# Reshaping a minibinder against a DUF1642 protein

The binder covered a surface where aromatic side chains lay among acidic ones, spread over the helices, strands and loops of a DUF1642 domain-containing protein from Pseudomonadota. Every structure and binding outcome described here was predicted by computation, and none was measured in an experiment.

Target: MPVKFDDVCTAFEFANTNGGVSEFRAFVCRQTGKIYYQTGDLDSEDSEDELPDDIEDGTKYIPLPDKRDLDLGKPLVLAFAREFLPDDYDDVRYFFSKRGAYPKFRALLARRGAIDRWHAYENEATECALREWCALHEIDIVD

Starting binder: PSFREILRELGLLAYRIAQRLAKVPGGEEADRLKREVRSVFAEIRRVRRAMAAANGEDADDADN

Predicted starting complex, target first:
Amino acid sequence: MPVKFDDVCTAFEFANTNGGVSEFRAFVCRQTGKIYYQTGDLDSEDSEDELPDDIEDGTKYIPLPDKRDLDLGKPLVLAFAREFLPDDYDDVRYFFSKRGAYPKFRALLARRGAIDRWHAYENEATECALREWCALHEIDIVD
Amino acid sequence: PSFREILRELGLLAYRIAQRLAKVPGGEEADRLKREVRSVFAEIRRVRRAMAAANGEDADDADN
């Protein structure tokens, strides 16, 4: 059963939104196209009841990847800066050699009027990477 | 409430919306739920940035 690609994108965002405070996970059942959600912060026994008993079978339930595994962090920022902010590229490289890079990058984007361009670039790269990820794991998608 | 408590409550809200979205077959209700959960994701990210700034930490290290 194919899964709607937009649902894969939502699951990916869920799995990548709470890094560090709350462990959020999402899984795609390759066979049915159904998506399952998990969080480590729920005390409710009901969250455990929403997962299949065999959720740990990695041949059936493919966990959504960490965005870093898809090179959607620093490598993507540097690629964007090289193409669209070439005069700022060295500064962006310097930002990402130190802690606190993303606030500085966001400030630069604002100064250059490039916030919307960056968001469009990031969204396109994320969708491309997720389509490749689905193909790699034999997850059938439909738009 | 602390940043941690706010994030826990937002995370629980995102989870409940996602669970409901998974049970809806599609259409306008699914589209509405997608917009709602994406709004919650954006708020979580905003709170995490505020928490990092208040603590002098960089929550963005996980995005490298």
């Amino acid at each position: 059963m194919p899964v709607k690609f937009d649902d894969v994108c939502t699951a990916f965002e869920f799995a990548n939104t709470n890094g560090g405070v709350s462990e959020f996970r999402a899984f795609v059942c390759r066979q049915t196209g159904k998506i399952y959600y998990q969080t480590g912060d729920l005390d409710s026994e009901d969250s455990e009841d929403e997962l299949p008993d065999d959720i740990e079978d990695g041949t059936k339930y493919i966990p959504l990847p960490d965005k870093r595994d898809l090179d959607l962090g620093k490598p993507l920022v540097l690629a964007f800066a090289r193409e669209f902010l070439p005069d700022d590229y060295d500064d962006v490289r310097y930002f990402f050699s130190k802690r606190g890079a993303y606030p500085k990058f966001r400030a630069l984007l604002a100064r250059r009027g490039a916030i919307d361009r960056w968001h469009a670039y990031e969204n396109e790269a994320t969708e491309c990477a997720l389509r490749e990820w689905c193909a790699l794991h034999e997850i059938d998608i439909v738009d | 409430p602390s940043f941690r408590e706010i994030l826990r409550e937002l995370g629980l809200l995102a989870y409940r919306i996602a669970q409901r979205l998974a049970k809806v077959p599609g259409g306008e209700e699914a589209d509405r739920l997608k917009r709602e959960v994406r709004s919650v994701f954006a708020e979580i990210r905003r709170v995490r940035r505020a928490m990092a700034a208040a603590n002098g930490e960089d929550a963005d290290d996980a995005d490298n």

The 64-residue binder had two helices and a tail. On its first helix, Tyr15 and Ala18 rested against target Phe14 and Tyr37. On its second, Phe41 covered target Glu13, Phe14 and Thr17, while Lys34, Arg38 and Arg45 formed salt bridges along an acidic stretch made of target Asp6, Asp7 and Glu13.

## Round 1: Leu7 to Pro, Arg48 to Asp

Changing Leu7 to Pro in the first helix and Arg48 to Asp in the second was disfavored by the calculation. Neither position made more than glancing contact, before or after. Proline may have disturbed its helix, or aspartate may have suited the acidic target poorly. The starting design remained the current lead.

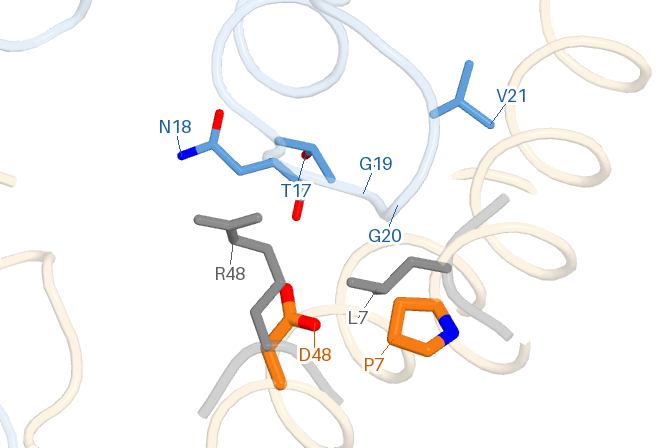
Arg48 to Asp and Leu7 to Pro near target Thr17 through Val21, with old side chains gray, new ones orange and target residues blue. These views use one predicted model apiece and draw its polar contacts as dashes; the text counts only contacts that most of the models share.

## Round 2: Asn64 to Arg

Asn64 to Arg, at the tip of the tail, left computed binding about the same. The asparagine had brushed target Arg68 and Tyr102, whereas arginine formed a salt bridge with target Glu122. An ion pair on a presumably mobile tail may have been worth little, and it was not kept.

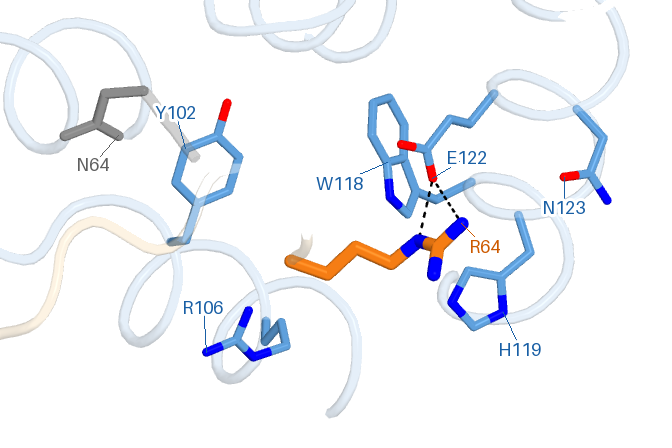
Asn64 to Arg near target Tyr102, Trp118 and Glu122, with the old binder laid onto the new pose.

## Round 3: Arg49 to Gln, Asn64 to Thr

The calculation rated Arg49 to Gln with Asn64 to Thr about level with the current lead. Glutamine removed a second-helix positive charge from beside target Arg106. Threonine settled against target Tyr102 and Trp118 and hydrogen-bonded to Glu122. These contacts looked helpful and did not explain the flat result. The pair was set aside.

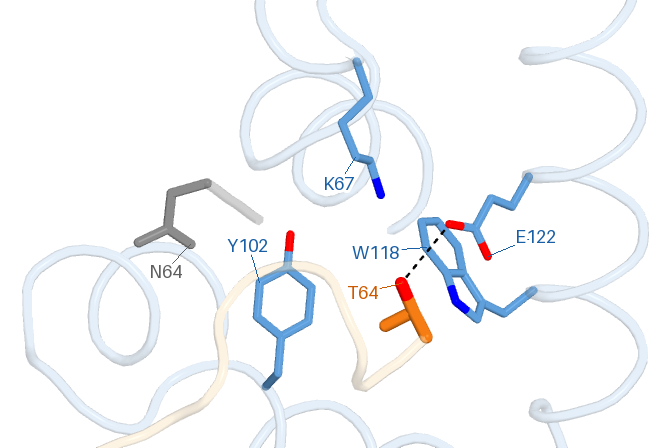
Asn64 to Thr near target Tyr102, Trp118 and Glu122, with the old binder superimposed on the new pose.

## Round 4: Val24 to Ala, Val37 to Leu

With Val24 to Ala and Val37 to Leu, computed binding went up. Position 24, in the loop between the helices, had no lasting target contact either way. On the second helix, Leu37 only grazed target Thr10, as valine had. Elsewhere, binder Asp58 gained a salt bridge to target Arg99, and binder Lys34 approached the like-charged target Lys4.

The contacts offered no clear explanation, and neither replacement could be credited alone. Both were carried forward.

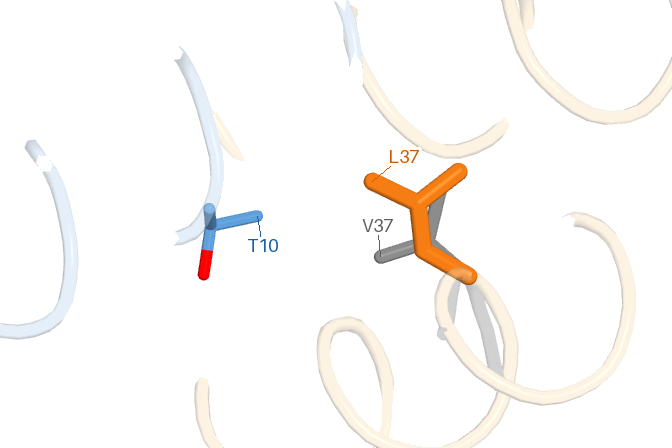
Val37 to Leu beside target Thr10.

## Round 5: Met51 to His

Met51 to His, on the second helix, made little difference to predicted binding and was dropped. Neither side chain engaged the target. Binder Tyr15 gained a hydrogen bond to the backbone of target Asp46, while binder Asp58 lost its bridge to target Arg99.

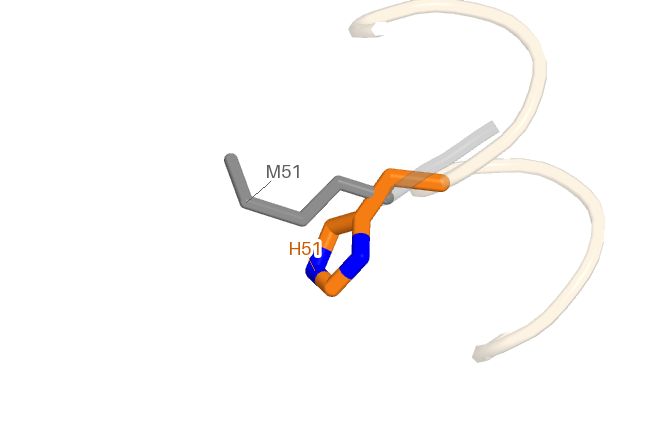
Met51 to His, with no target residue close enough to be drawn.

## Round 6: Arg8 to Leu

Arg8 to Leu, on the first helix, was predicted to bind about as well as the current lead, which stayed in place. Both side chains merely skimmed the target loop around Gly19 and Val21. The bridge from binder Asp58 to target Arg99 again disappeared without a net cost, suggesting that it contributed little.

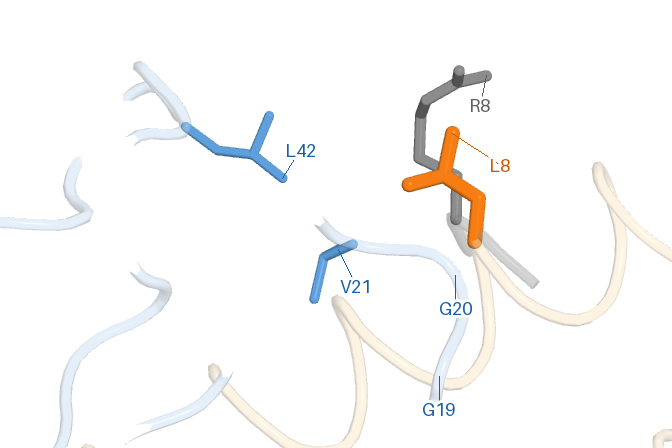
Arg8 to Leu near target Gly19, Gly20, Val21 and Leu42.

## Round 7: Ala62 to Leu

After Ala62 to Leu in the tail, computed binding held steady. Alanine had made no regular contact, and leucine only just reached target Glu122, a charged partner with little to offer a hydrocarbon side chain. Alanine stayed.

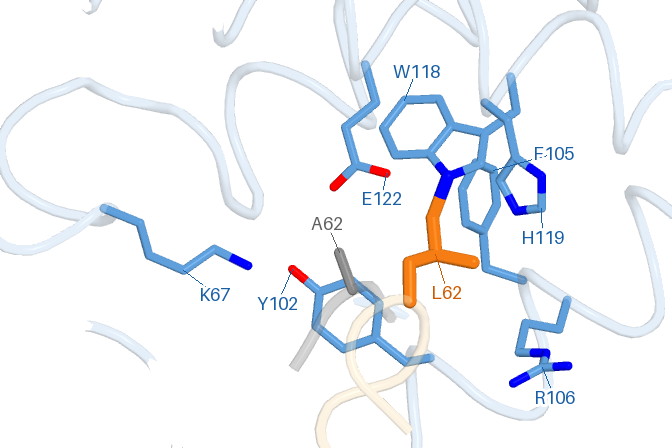
Ala62 to Leu near target Tyr102, Trp118 and Glu122.

## Round 8: Gly11 to Phe, Leu21 to Phe

Gly11 to Phe and Leu21 to Phe, both on the first helix, were strongly disfavored by the calculation and discarded. Gly11 had scarcely met target Phe24, whereas Phe11 pressed against it and target Val21. Leu21 had lightly touched target Thr10 and Tyr37, whereas Phe21 lay against target Asp7.

The rings may have crowded the interface, or Phe21 may have shielded an acid from water. Their separate effects were unknown.

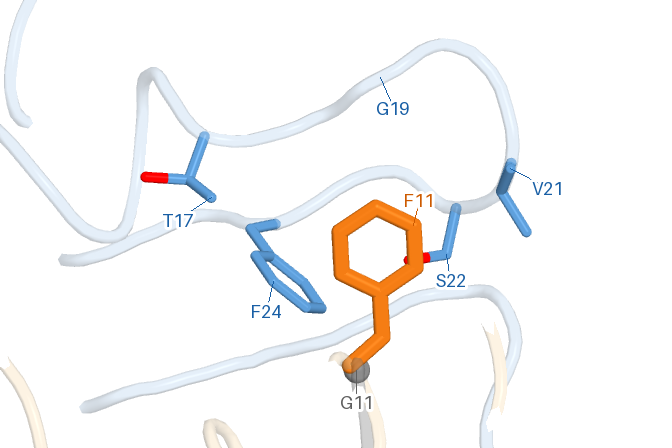
Gly11 to Phe near target Thr17, Val21 and Phe24.

## Round 9: Arg45 to Leu, Arg48 to Phe

Arg45 to Leu with Arg48 to Phe, on the second helix, sent computed binding sharply down. Leu45 lost the salt bridge to target Glu13 and found no other partner. Phe48 traded a hydrogen bond and packing with target Asn18 for contact with Gly20. Losing polar contacts and positive charge against an acidic target was a plausible cause, though neither replacement was tested alone. Both arginines stayed.

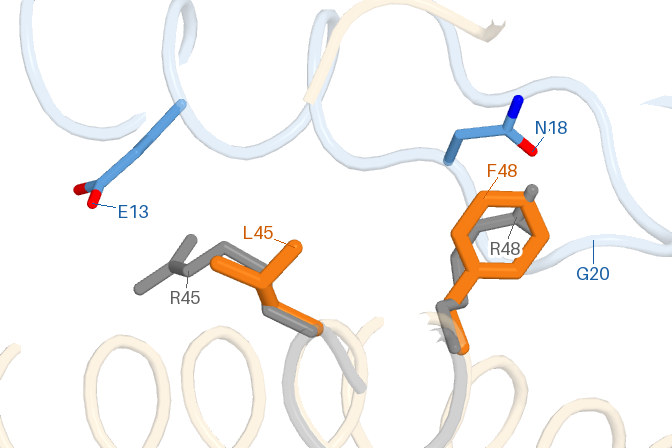
Arg48 to Phe and Arg45 to Leu near target Glu13, Asn18 and Gly20.

## Round 10: Phe41 to Leu

Phe41 to Leu, in the middle of the second helix, was predicted to bind better. Leucine preserved the ring's contacts with target Glu13, Phe14 and Thr17 and also reached Phe24. Its neighbors engaged too: binder Leu37 met target Phe14, binder Ile44 met target Phe24, and binder Arg45 hydrogen-bonded to target Thr17. Binder Lys34 was no longer close to target Lys4, and the bridge to target Arg99 was lost.

The smaller side chain probably let the helix sit more snugly, so that removing bulk added contact. This variant became the current lead.

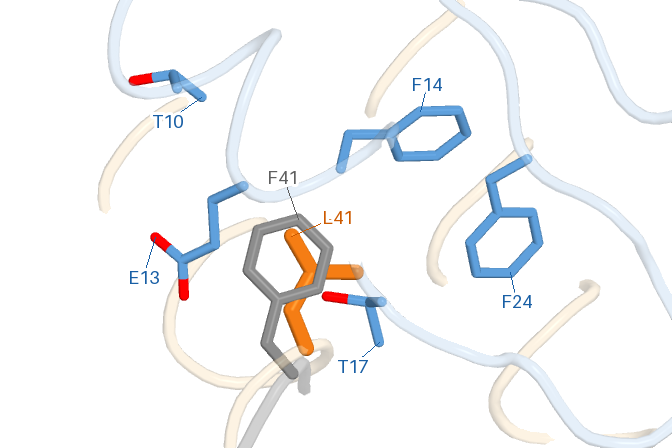
Phe41 to Leu among target Thr10, Glu13, Phe14, Thr17 and Phe24.

## Round 11: Leu41 to Arg

At the same position, Leu41 to Arg was predicted to bind far worse. The variant could not be placed reliably on the target, so its contacts were unknown. A long, charged side chain was probably hard to bury beside target Phe14 and Phe24, even with Glu13 nearby. Leucine was retained.

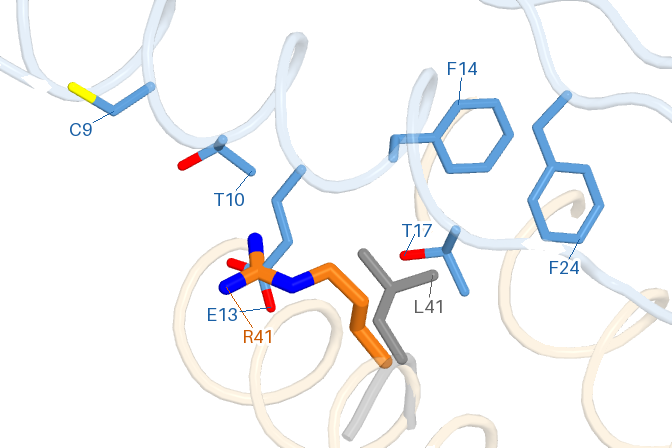
Leu41 to Arg near target Glu13, Phe14 and Phe24, with the variant laid onto the earlier design's pose.

## Round 12: Arg4 to Leu

Arg4 to Leu, early in the first helix, was neither favored nor disfavored by the calculation. Each side chain made only faint contact with target Val21, so the position seemed too peripheral for its chemistry to matter much. The current lead was unchanged.

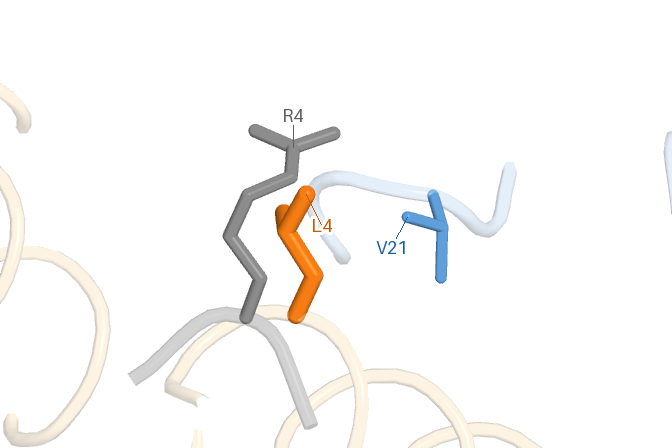
Arg4 to Leu beside target Val21.

## Round 13: Glu57 to Thr, Asn64 to Met

With Glu57 to Thr and Asn64 to Met in the tail, computed binding hardly moved. Position 57 stayed clear of the target. Asn64 had rested on target Tyr102, and methionine added target Phe105 and Trp118, with a hydrogen bond from its backbone to target Arg106. Richer tail contacts again brought no predicted gain, and neither replacement was kept.

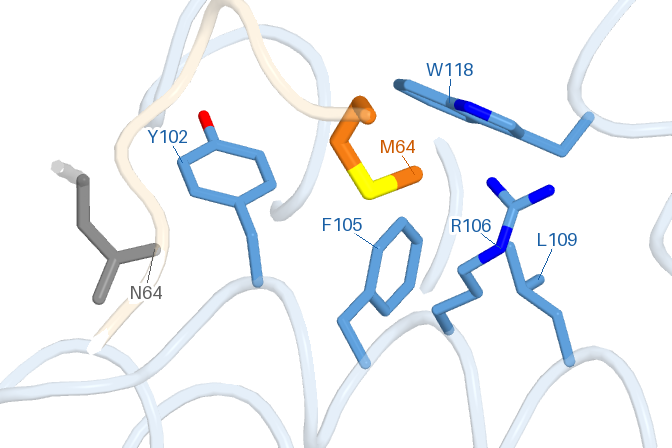
Asn64 to Met near target Tyr102, Phe105, Arg106 and Trp118, with the old binder overlaid on the new pose.

## Round 14: Lys34 to Arg

Lys34 to Arg, on the second helix, left predicted binding essentially unchanged and was not adopted. Lysine had bridged target Asp6 and Asp7 while leaning on Thr10. Arginine kept the Asp7 bridge and lay against Asp6 and Thr10, while binder Arg38 lost its own bridge to Asp6. Keeping a positive charge here may have been enough to absorb the rearrangement.

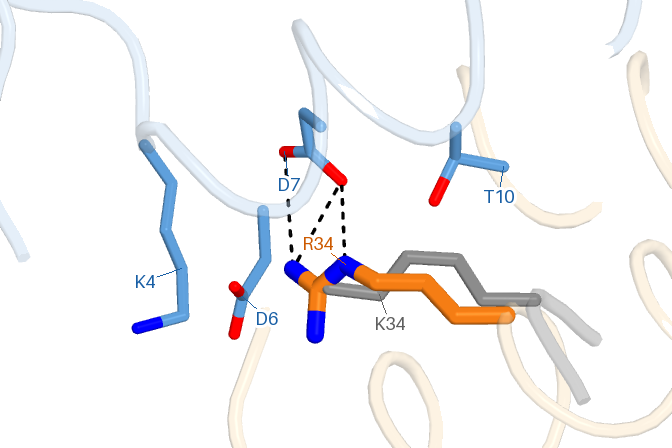
Lys34 to Arg near target Lys4, Asp6, Asp7 and Thr10.

## Round 15: Lys34 to His, Ala62 to Gly

Lys34 to His with Ala62 to Gly brought computed binding down. Histidine, mostly uncharged at neutral pH, made hydrogen bonds to target Asp7 and Thr10 in place of lysine's salt bridges. Binder Leu37 lost target Phe14, and binder Arg38 lost its bridge to target Asp6. In the tail, the Gly62 backbone hydrogen-bonded to target Lys67.

The missing charge seemed the likelier cause, although glycine could have contributed. The pair was dropped.

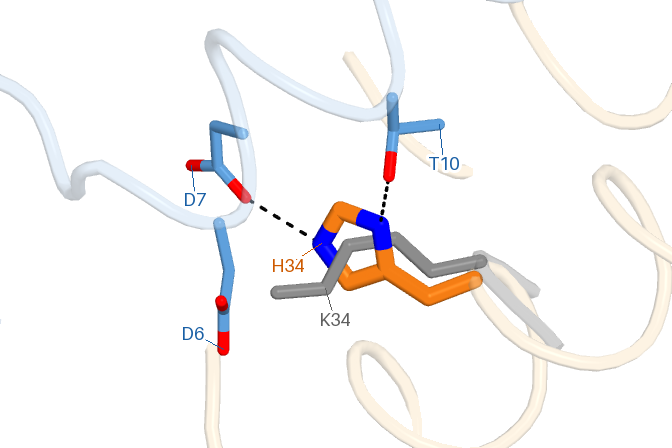
Lys34 to His near target Asp6, Asp7 and Thr10.

## Round 16: Gly11 to Ala, Lys34 to Gln

Combining Gly11 to Ala with Lys34 to Gln was heavily disfavored by the calculation. Alanine nestled against target Phe24, while glutamine hydrogen-bonded to target Asp7 and Thr10 but could form no salt bridge. A new bridge from binder Arg16 to target Asp46 did not compensate. Lost charge at position 34 was again suspect, but crowding at position 11 could not be excluded. The current lead stood.

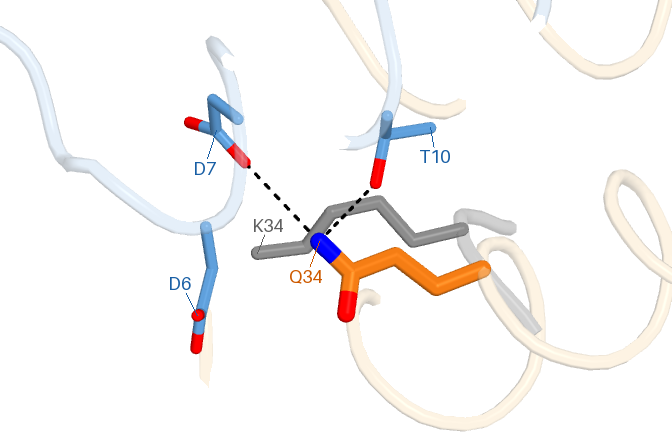
Lys34 to Gln near target Asp6, Asp7 and Thr10.

## Round 17: Gly11 to Ser, Ala59 to Pro

Gly11 to Ser with Ala59 to Pro gave about the same computed binding and was not carried forward. Serine fitted against target Phe24 and Leu42, and the tail proline met target Pro103 where alanine had no partner. Position 11 thus appeared to accept a small side chain, which pointed toward Lys34 to Gln as the larger problem in the previous round, without proving it.

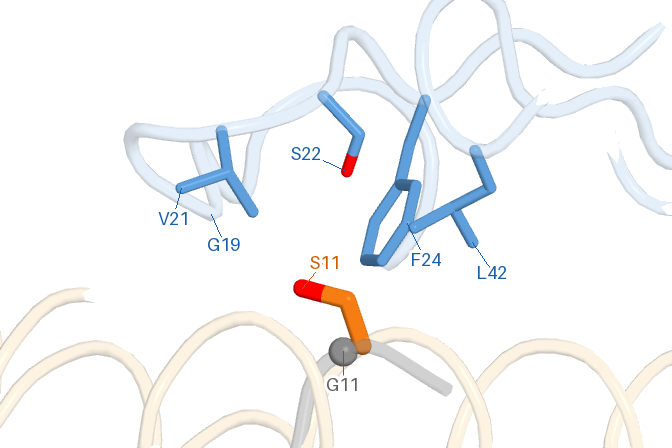
Gly11 to Ser near target Val21, Phe24 and Leu42.

## Round 18: Ile44 to Leu

Ile44 to Leu, on the second helix, was predicted to bind much like the current lead. Leucine maintained the contacts with target Thr17 and Phe24 and added Gly19. Either aliphatic shape seemed to serve, and isoleucine stayed.

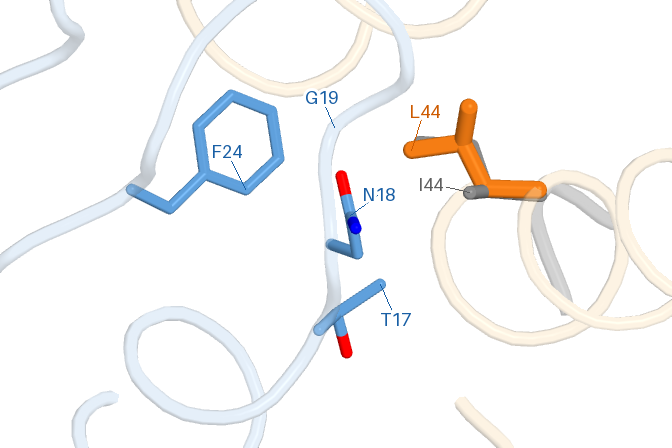
Ile44 to Leu near target Thr17, Asn18, Gly19 and Phe24.

## The resulting design and the target's preferences

The best design came from round 10 and carried Val24 to Ala, Val37 to Leu and Phe41 to Leu. It was predicted to bind far better than the start, with a confidently modelled interface.

Final binder: PSFREILRELGLLAYRIAQRLAKAPGGEEADRLKRELRSVLAEIRRVRRAMAAANGEDADDADN

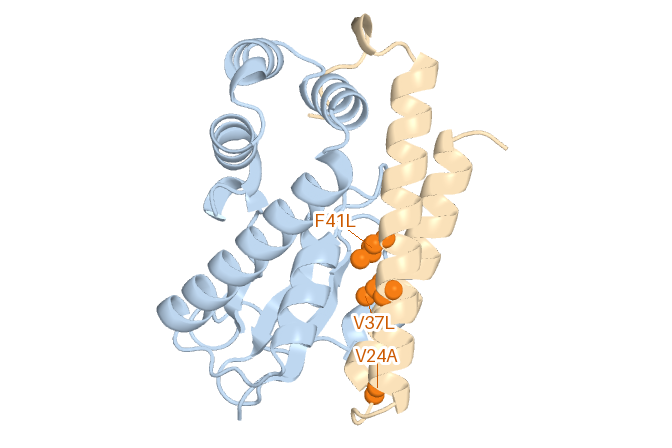
The whole final complex, with the target pale blue, the binder pale orange and the side chains that differ from the start as orange spheres.

The predictions favored a binder with medium-sized aliphatic side chains at positions 37, 41 and 44, covering target Phe14, Thr17 and Phe24. The clearest evidence was at position 41, where leucine outranked phenylalanine and far outranked arginine. On the first helix, Tyr15, Ala18 and Ala22 covered the target surface around Tyr37, and Lys23 paired with target Glu50, though these positions were never varied.

Around that core, the predictions favored positive charge facing the target's acids: lysine or arginine at binder position 34 for Asp6 and Asp7, and the arginines retained at positions 38 and 45 for Asp6 and Glu13. They argued against charge at binder position 41. Judging from paired replacements only, they also argued against neutral residues at 34, aromatic rings at 11 and 21, hydrophobic residues at 45 and 48, and proline at 7 with aspartate at 48. Extra contacts in the tail brought no predicted benefit.